Student: How does a small protein grip a site that mixes an exposed strand, greasy side chains and scattered charges? It has to pair with backbone and cover hydrophobic surface without stranding polar groups away from water. The target is the tRNA threonylcarbamoyladenosine biosynthesis protein TsaE from unclassified Elusimicrobiota.

Target sequence: MAEKLKFKKKNLFITSNPSETIKLGKKIAKRLRPGDIIFLYGELGAGKTTLIKGIARGLGIKKLIISPSFVLVKEYPQKNFFHIDLYRIKDFDFLMSGLNEYLSKKNIVAIEWAEKIENLVKPEKNIIKIKINLKENEKREISVETN

Starting 87-residue minibinder: MEVERFRVPFDDGARLRVRIKDEDDGQKAVMFFGSYEEAAEALEEILKERDPKKLKFVAEAIDRKGNQREVTLRFENGKLVLTEVQQ

Predicted structure:
Amino acid sequence: MAEKLKFKKKNLFITSNPSETIKLGKKIAKRLRPGDIIFLYGELGAGKTTLIKGIARGLGIKKLIISPSFVLVKEYPQKNFFHIDLYRIKDFDFLMSGLNEYLSKKNIVAIEWAEKIENLVKPEKNIIKIKINLKENEKREISVETN
Amino acid sequence: MEVERFRVPFDDGARLRVRIKDEDDGQKAVMFFGSYEEAAEALEEILKERDPKKLKFVAEAIDRKGNQREVTLRFENGKLVLTEVQQ
């Protein structure tokens, strides 16, 4: 059985436009395995959704559904990929949402605004933390850290 | 198309969870709302880009204790209608 390819424990990337962020997302997708949970952090407009578009495309998803402004979960069951956006979720809403059901060993789950739930996810889960910082001149500093 | 307001009891802390499937490509989405206004806005936005006849909806009202009630979500005469499921 082939072993999962690994990133270094911490990797740092610079992107200068949305196209480069999408390309990085495609590269990240090549390293993902069933059961991986991606926690995305960053300010509104930092590029989290753009990175997820790249990840989804790298997993072979060709048509993305509607803008996430009101969508909590986008499901791509044919690829076992799920995109969760917690922007609109209040603290107690998570307990009522049933979102834990997506965190299975078969799924790859990308979670925007993950700081809202990171304390609720078991530490033995395979977690990839991605932090996007807006920098000068439209650049993004993107750190990728595996547990 | 207009999204018709629905009569689901939204007390303090209650929520509406809507699962959507697009029959054209099989993609699914879940939405979670704390008010009628949020739900109406989101559903109207989705219907600007998707054929409502190709969308399947399953909706649930969830109270603060986690008790769930299914609500029927249908398209009637070009309008989106949400009603409580009766037993």
């Amino acid at each position: 059985m082939a072993e999962k390819l690994k990133f270094k424990k911490k990797n740092l990337f610079i992107t200068s436009n949305p196209s480069e962020t999408i390309k990085l997302g495609k590269k990240i997708a090549k390293r993902l395995r069933p059961g991986d949970i991606i926690f995305l952090y960053g300010e509104l407009g930092a590029g989290k959704t753009t990175l997820i578009k790249g990840i989804a495309r790298g997993l072979g998803i060709k048509k993305l559904i509607i803008s996430p402004s009101f969508v909590l979960v986008k499901e791509y069951p044919q690829k076992n990929f799920f995109h969760i956006d917690l922007y609109r979720i209040k603290d107690f809403d998570f307990l009522m949402s049933g979102l834990n059901e997506y965190l299975s060993k078969k799924n790859i789950v990308a979670i925007e605004w993950a700081e809202k739930i990171e304390n609720l996810v078991k530490p033995e889960k395979n977690i990839i933390k991605i932090k996007i910082n807006l920098k000068e001149n439209e650049k993004r500093e993107i750190s990728v850290e595996t547990n | 198309m207009e999204v018709e307001r629905f009569r689901v009891p939204f007390d303090d802390g209650a929520r509406l969870r809507v699962r959507i499937k697009d029959e054209d490509d099989g993609q699914k989405a879940v939405m979670f709302f704390g008010s009628y206004e949020e739900a109406a806005e989101a559903l109207e936005e989705i219907l600007k880009e998707r054929d409502p006849k190709k969308l399947k909806f399953v909706a649930e009202a969830i109270d603060r204790k986690g008790n769930q009630r299914e609500v029927t979500l249908r398209f009637e005469n070009g309008k989106l209608v949400l009603t409580e499921v009766q037993q």

Tutor: Every structure and binding effect here is computed, not measured. At the start, the binder's second strand pairs with the target's backbone at L72, V73 and E75, while its first helix lies against the target's F70 and I66.

Student: Take R to T at position 15, F to I at 32 and R to H at 64. These binder residues respectively form a salt bridge with the target's D93, rest on its L72, I89 and S97, and graze its M96. Do the changes undermine the starting design?

Tutor: No, the variant is predicted to keep pace, though its pose is too uncertain to interpret. The start remains the running best.

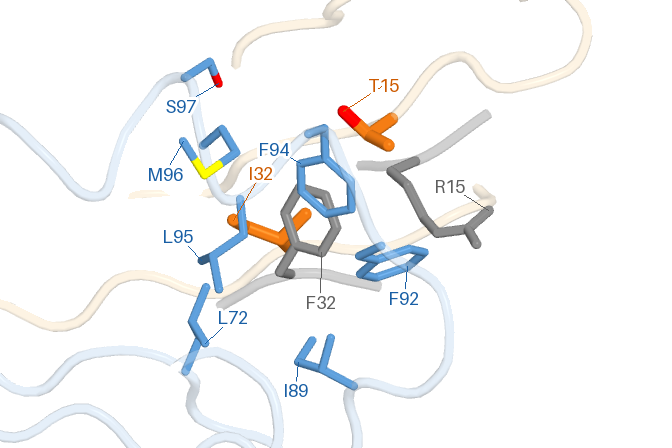
F to I at 32 and R to T at 15 near target L72, I89, F94 and S97, with old side chains gray, new ones orange and target residues blue. Only one of the repeated predictions is pictured each time, with dashes for its possible hydrogen bonds; some don't hold up in repeat predictions, and the text doesn't count them.

Student: Can you help me understand how D to Q at position 25, in a loop, affects recognition? The aspartate forms a salt bridge with the target's K63.

Tutor: Predicted recognition looks essentially the same. No reliable pose emerges to explain why, and the start stays.

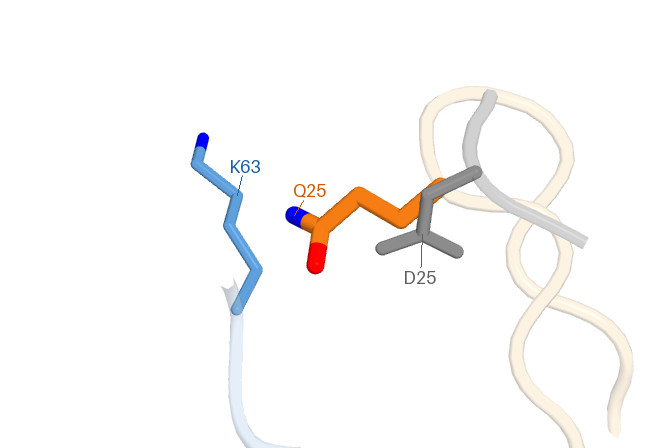
D to Q at 25 beside target K63.

Student: Any binding benefit from A to L at position 29, on the second strand, where alanine touches the target's V71?

Tutor: Yes, a predicted benefit, making this the running best. Leucine reaches the target's I65 as well as V71, probably covering hydrophobic surface that a methyl group cannot. That seems to outweigh lost contacts with the target's K63 and I66.

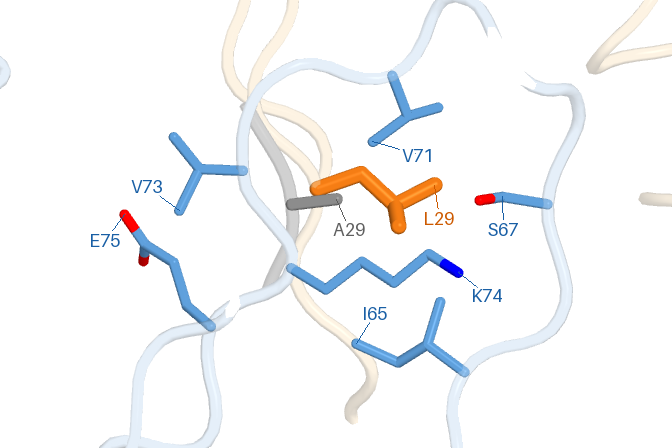
A to L at 29 near target I65 and V71.

Student: In which direction does Q to N at position 27 push binding? This second-strand glutamine now rests on the target's I65.

Tutor: Upward in the prediction, so it is carried forward. Asparagine keeps I65, adds the target's Y76 and hydrogen-bonds to its K63 backbone, suggesting that the shorter amide fits better. The binder's D22 and D25 also form salt bridges with K63, and its R15 with the target's D91.

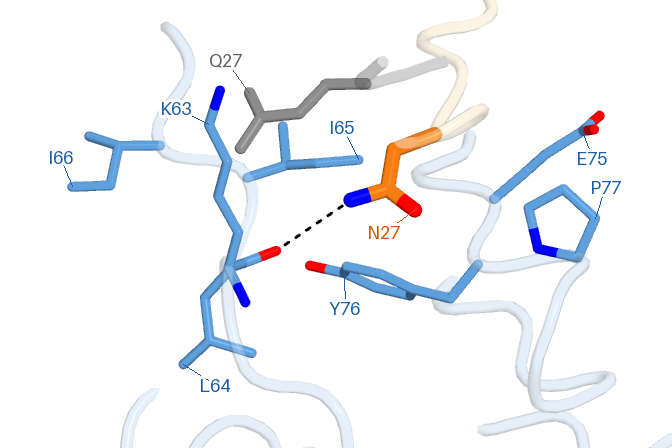
Q to N at 27 near target K63, I65 and Y76.

Student: Does L to A at position 29 enhance binding? That leucine spans the target's I65 and V71.

Tutor: No, it reduces predicted binding, so leucine stays. Alanine reaches only V71, again suggesting that covering I65 matters.

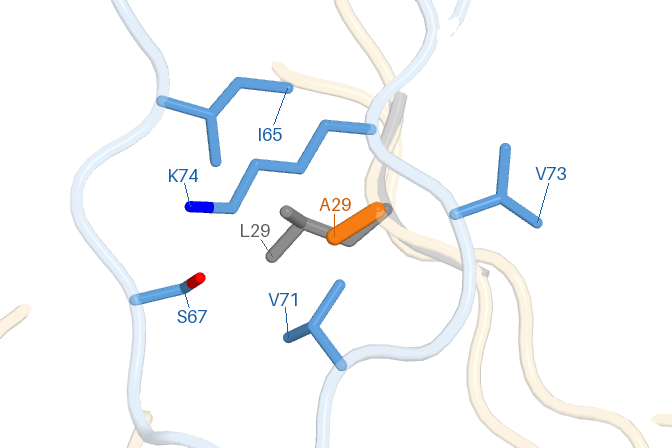
L to A at 29 near target I65 and V71.

Student: Consider K to R at position 28, F to L at 32 and G to L at 66. The lysine pairs with the target's E75 backbone, the phenylalanine touches its L72 and F94, and the fourth-strand glycine has no steady partner. Do these undermine the running best?

Tutor: No, they are predicted to build on it, and all are kept. The binder's R28 retains the pairing, touches the target's P77 and forms a salt bridge with its E75, as does the binder's R19. The new leucine at 32 meets the target's D93, M96 and S97, and the one at 66 its L95 and M96. Charge pairing and hydrophobic cover may both help, but the credit is shared.

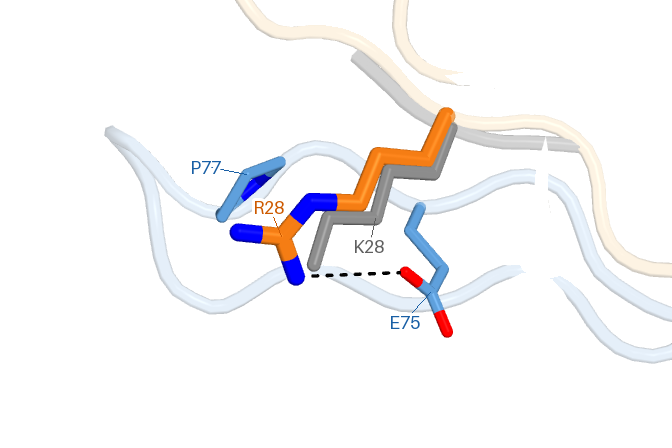
K to R at 28 beside target E75 and P77.

Student: What happens to recognition with D to T at position 25, M to F at 31, K to R at 48 and R to Y at 50? The aspartate pairs with the target's K63, the methionine lies on its F70 and V71, the lysine lacks a steady contact, and the arginine hydrogen-bonds to its I66 backbone.

Tutor: Predicted recognition improves, giving a new running best. Threonine rests against K63, phenylalanine covers F70 and V71, tyrosine keeps the backbone bond, and position 48 stays free. The binder's helix loses contact with F70. An aromatic ring may suit that hydrophobic patch, though no change is isolated.

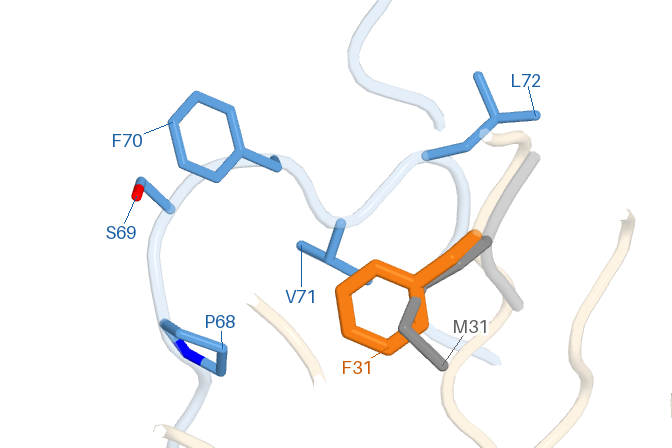
M to F at 31 beside target F70 and V71.

Student: Any benefit from E to K at position 41, E to L at 49 and T to E at 72? None of these binder residues steadily touches the target.

Tutor: No predicted benefit, no harm, and the running best stands. The new leucine reaches the target's I66 and S67 while the others stay free, so an added contact need not bring a net gain.

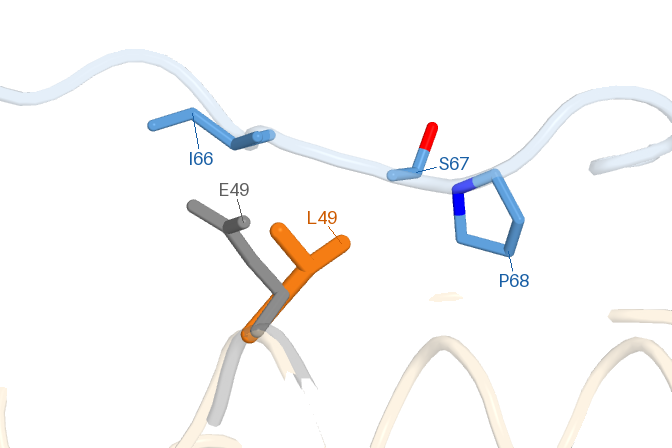
E to L at 49 near target I66, S67 and P68.

Student: Which way do R to G at position 19, V to I at 30 and L to I at 32 push binding? The arginine pairs with the target's E75, the valine bonds to its L72 and V73 backbone and touches V73 and E75, and the leucine now only grazes its L72, I89 and F94.

Tutor: Downward in the prediction, so they are dropped. The isoleucine at 30 keeps valine's contacts and the one at 32 rests on L72, but the salt bridge from 19 disappears. That loss is a plausible cause, as is glycine loosening the first strand.

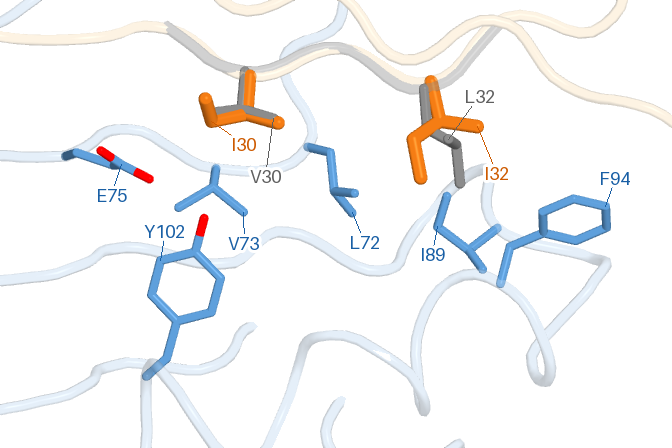
V to I at 30 and L to I at 32 near target L72, V73 and E75.

Student: Does the variant with T to N at position 25, N to R at 27 and E to Q at 38 enhance binding? The threonine touches the target's K63, the asparagine holds its K63 backbone, I65 and Y76, and the glutamate has no steady partner.

Tutor: No, predicted binding falls sharply, and the running best stays. Position 25 gains a hydrogen bond to K63 and 38 stays free, but arginine at 27 loses the backbone bond and Y76. It also brings positive charge against K63, which may add to the cost.

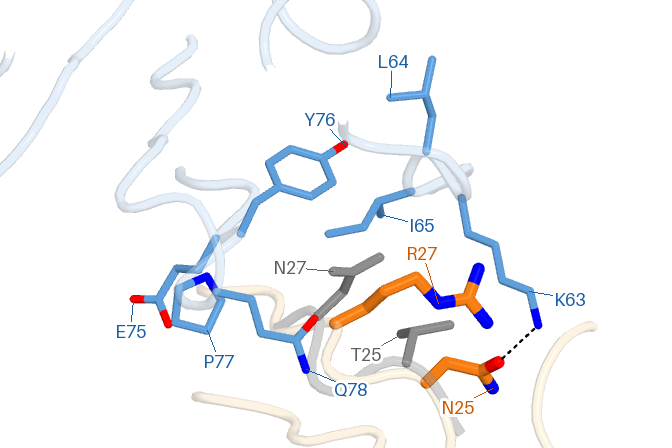
N to R at 27 and T to N at 25 near target K63, I65 and Y76.

Student: Does L to I at position 66 undermine the running best? That leucine now sits on the target's F94 and S97.

Tutor: Yes, severely, according to the prediction, so leucine stays. Isoleucine makes no steady contact. It is equally large but branches nearer the backbone, so shape probably matters here.

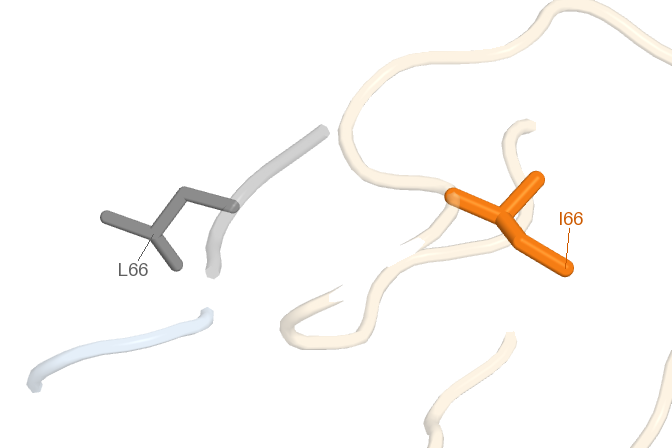
L to I at 66, with the old binder laid onto the new pose and no target residue close enough to draw.

Student: How is recognition affected by R to Q at position 15, G to N at 26, V to G at 30 and L to F at 66? In order, the old residues engage the target's D91 and F94, skim its P77 and Q78, touch its V73 and E75, and rest on its F94 and S97.

Tutor: Predicted recognition suffers greatly, and nothing is kept. Glutamine retains F94 without the D91 salt bridge, asparagine still only skims, glycine keeps just the backbone pairing, and phenylalanine merely brushes S97. Any of these losses could contribute.

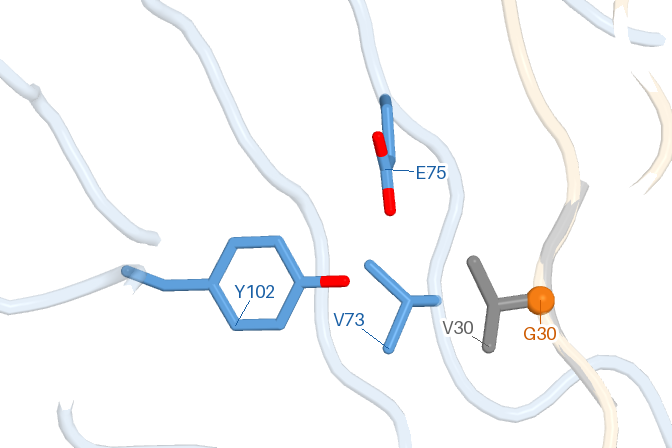
V to G at 30 near target V73, E75 and Y102.

Student: Any benefit from E to K at position 41 alone? This helix residue has no steady target contact.

Tutor: No predicted benefit or harm, so glutamate stays. Lysine finds no partner either, which probably explains why either charge is tolerated.

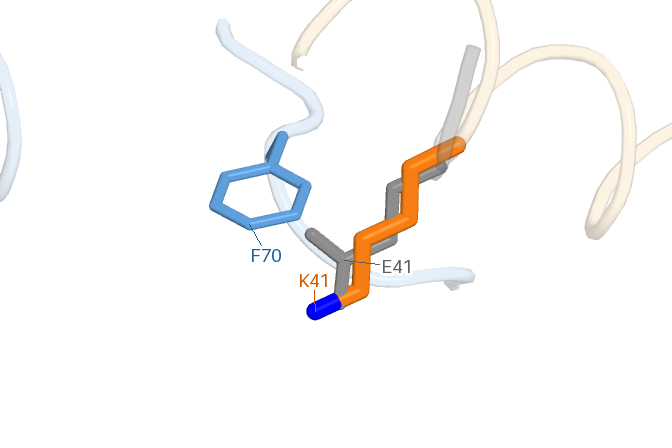
E to K at 41 with target F70.

Student: In which direction does I to V at position 62 push binding? This third-strand isoleucine touches the target's F94.

Tutor: Downward in the model, so isoleucine remains. Valine meets the target's M96 instead, and the binder's Y50 loses its backbone bond. The extra carbon may help hold F94 and steady the pose.

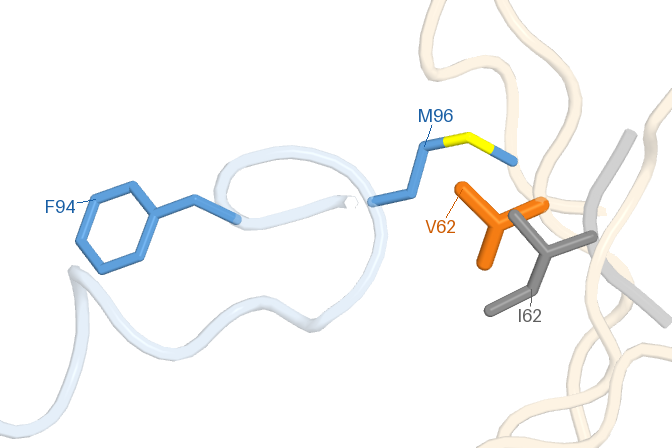
I to V at 62 near target F94 and M96.

Student: Do N to M at position 27, R to K at 28 and V to K at 30 enhance binding? The asparagine holds the target's K63 backbone, I65 and Y76, the arginine its E75 and P77, and the valine its V73 and E75.

Tutor: No, they greatly reduce predicted binding and are dropped. Methionine keeps only I65, and lysine at 28 loses the salt bridge and P77. Lysine at 30 hydrogen-bonds to the target's Y102 and S97 backbone, but that apparently cannot offset the losses and the likely cost of partly burying a charge.

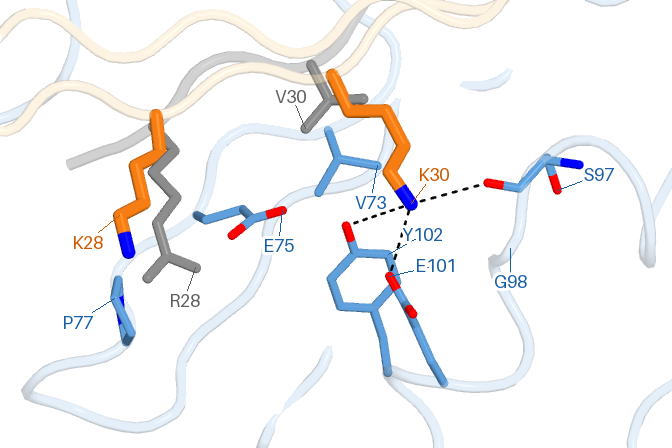
V to K at 30 and R to K at 28 near target E75, P77, S97 and Y102.

Student: Does K to E at position 65 undermine the running best? This binder loop residue has no steady contact.

Tutor: Yes, the predicted loss is large, so lysine stays. Glutamate has no steady partner either, leaving the result unexplained by contacts. Longer-range repulsion from the target's D91 and D93 is only a guess.

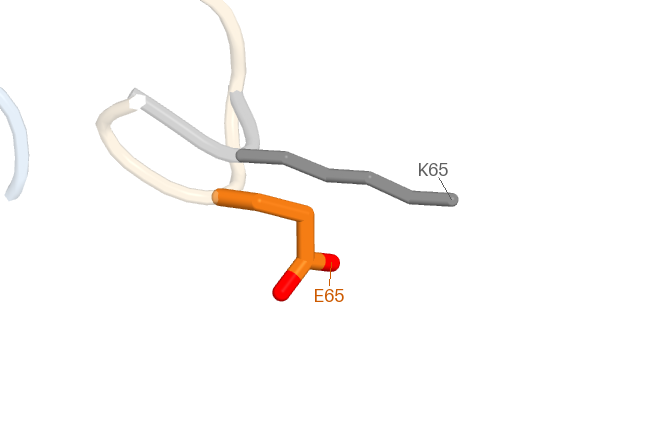
K to E at 65, with no target residue close enough to draw.

Student: What do R to F at position 15, V to I at 30 and Y to D at 50 do to recognition? The old residues hold, respectively, the target's D91 and F94, its strand around V73, and its I66 backbone.

Tutor: Predicted recognition suffers badly, and the running best stands. Phenylalanine cannot form a salt bridge, but without a trustworthy pose the cause remains open.

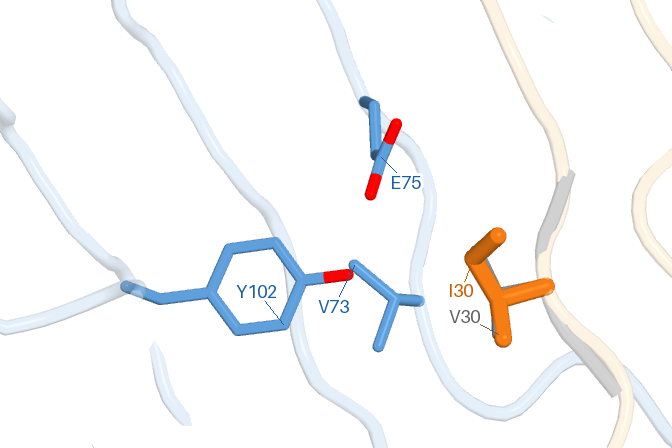
V to I at 30 near target V73, E75 and Y102.

Student: Any benefit from L to R at position 47, a helix residue without steady target contact?

Tutor: None; it is a large predicted liability and is dropped. Arginine makes no steady contact either, so the interface offers no explanation. Perhaps the leucine supports the binder's own fold.

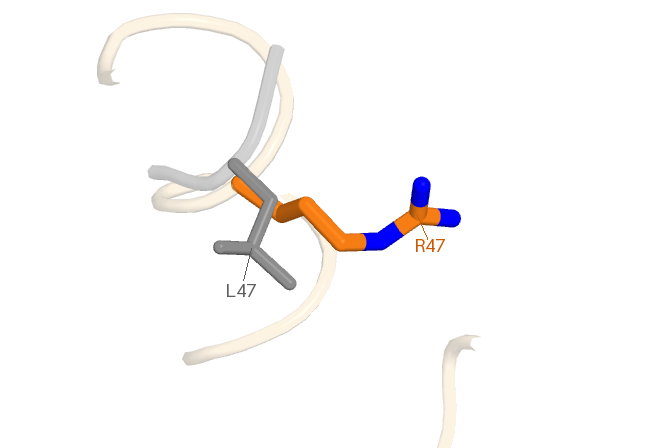
L to R at 47, with no target residue close enough to draw.

Student: Which design is best overall?

Tutor: The one carrying T25, N27, R28, L29, F31, L32, R48, Y50 and L66. It is predicted to bind far better than the start, with a confidently modelled interface.

Final sequence: MEVERFRVPFDDGARLRVRIKDEDTGNRLVFLFGSYEEAAEALEEILREYDPKKLKFVAEAIDRKLNQREVTLRFENGKLVLTEVQQ

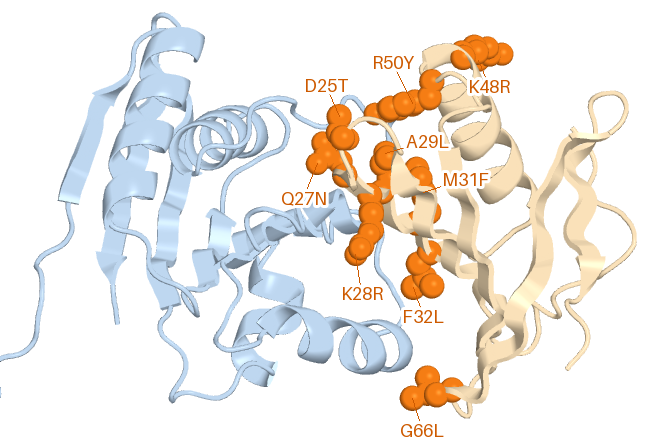
The final complex, with the target pale blue, the binder pale orange and side chains that differ from the start as orange spheres.

Student: So what does this target want from a binder?

Tutor: The predictions favor a strand paired with the target's L72, V73 and E75 backbone. Along it, single changes support a short amide at binder position 27 for the target's K63 backbone, and leucine at 29 for its I65 and V71. They also support the binder's I62 and L66 against the target's F94.

Grouped changes give weaker support for valine at binder position 30, an aromatic ring at 31 over the target's F70, tyrosine at 50 for its I66 backbone, and arginines at 15 for its D91 and at 19 and 28 for its E75.

The predictions disfavor shrinking binder positions 29 or 62, isoleucine at 66 and, less certainly, long side chains at 27. Lack of contact does not make a position safe: 41 tolerates a charge reversal, but glutamate at 65 and arginine at 47 are both predicted to be very costly.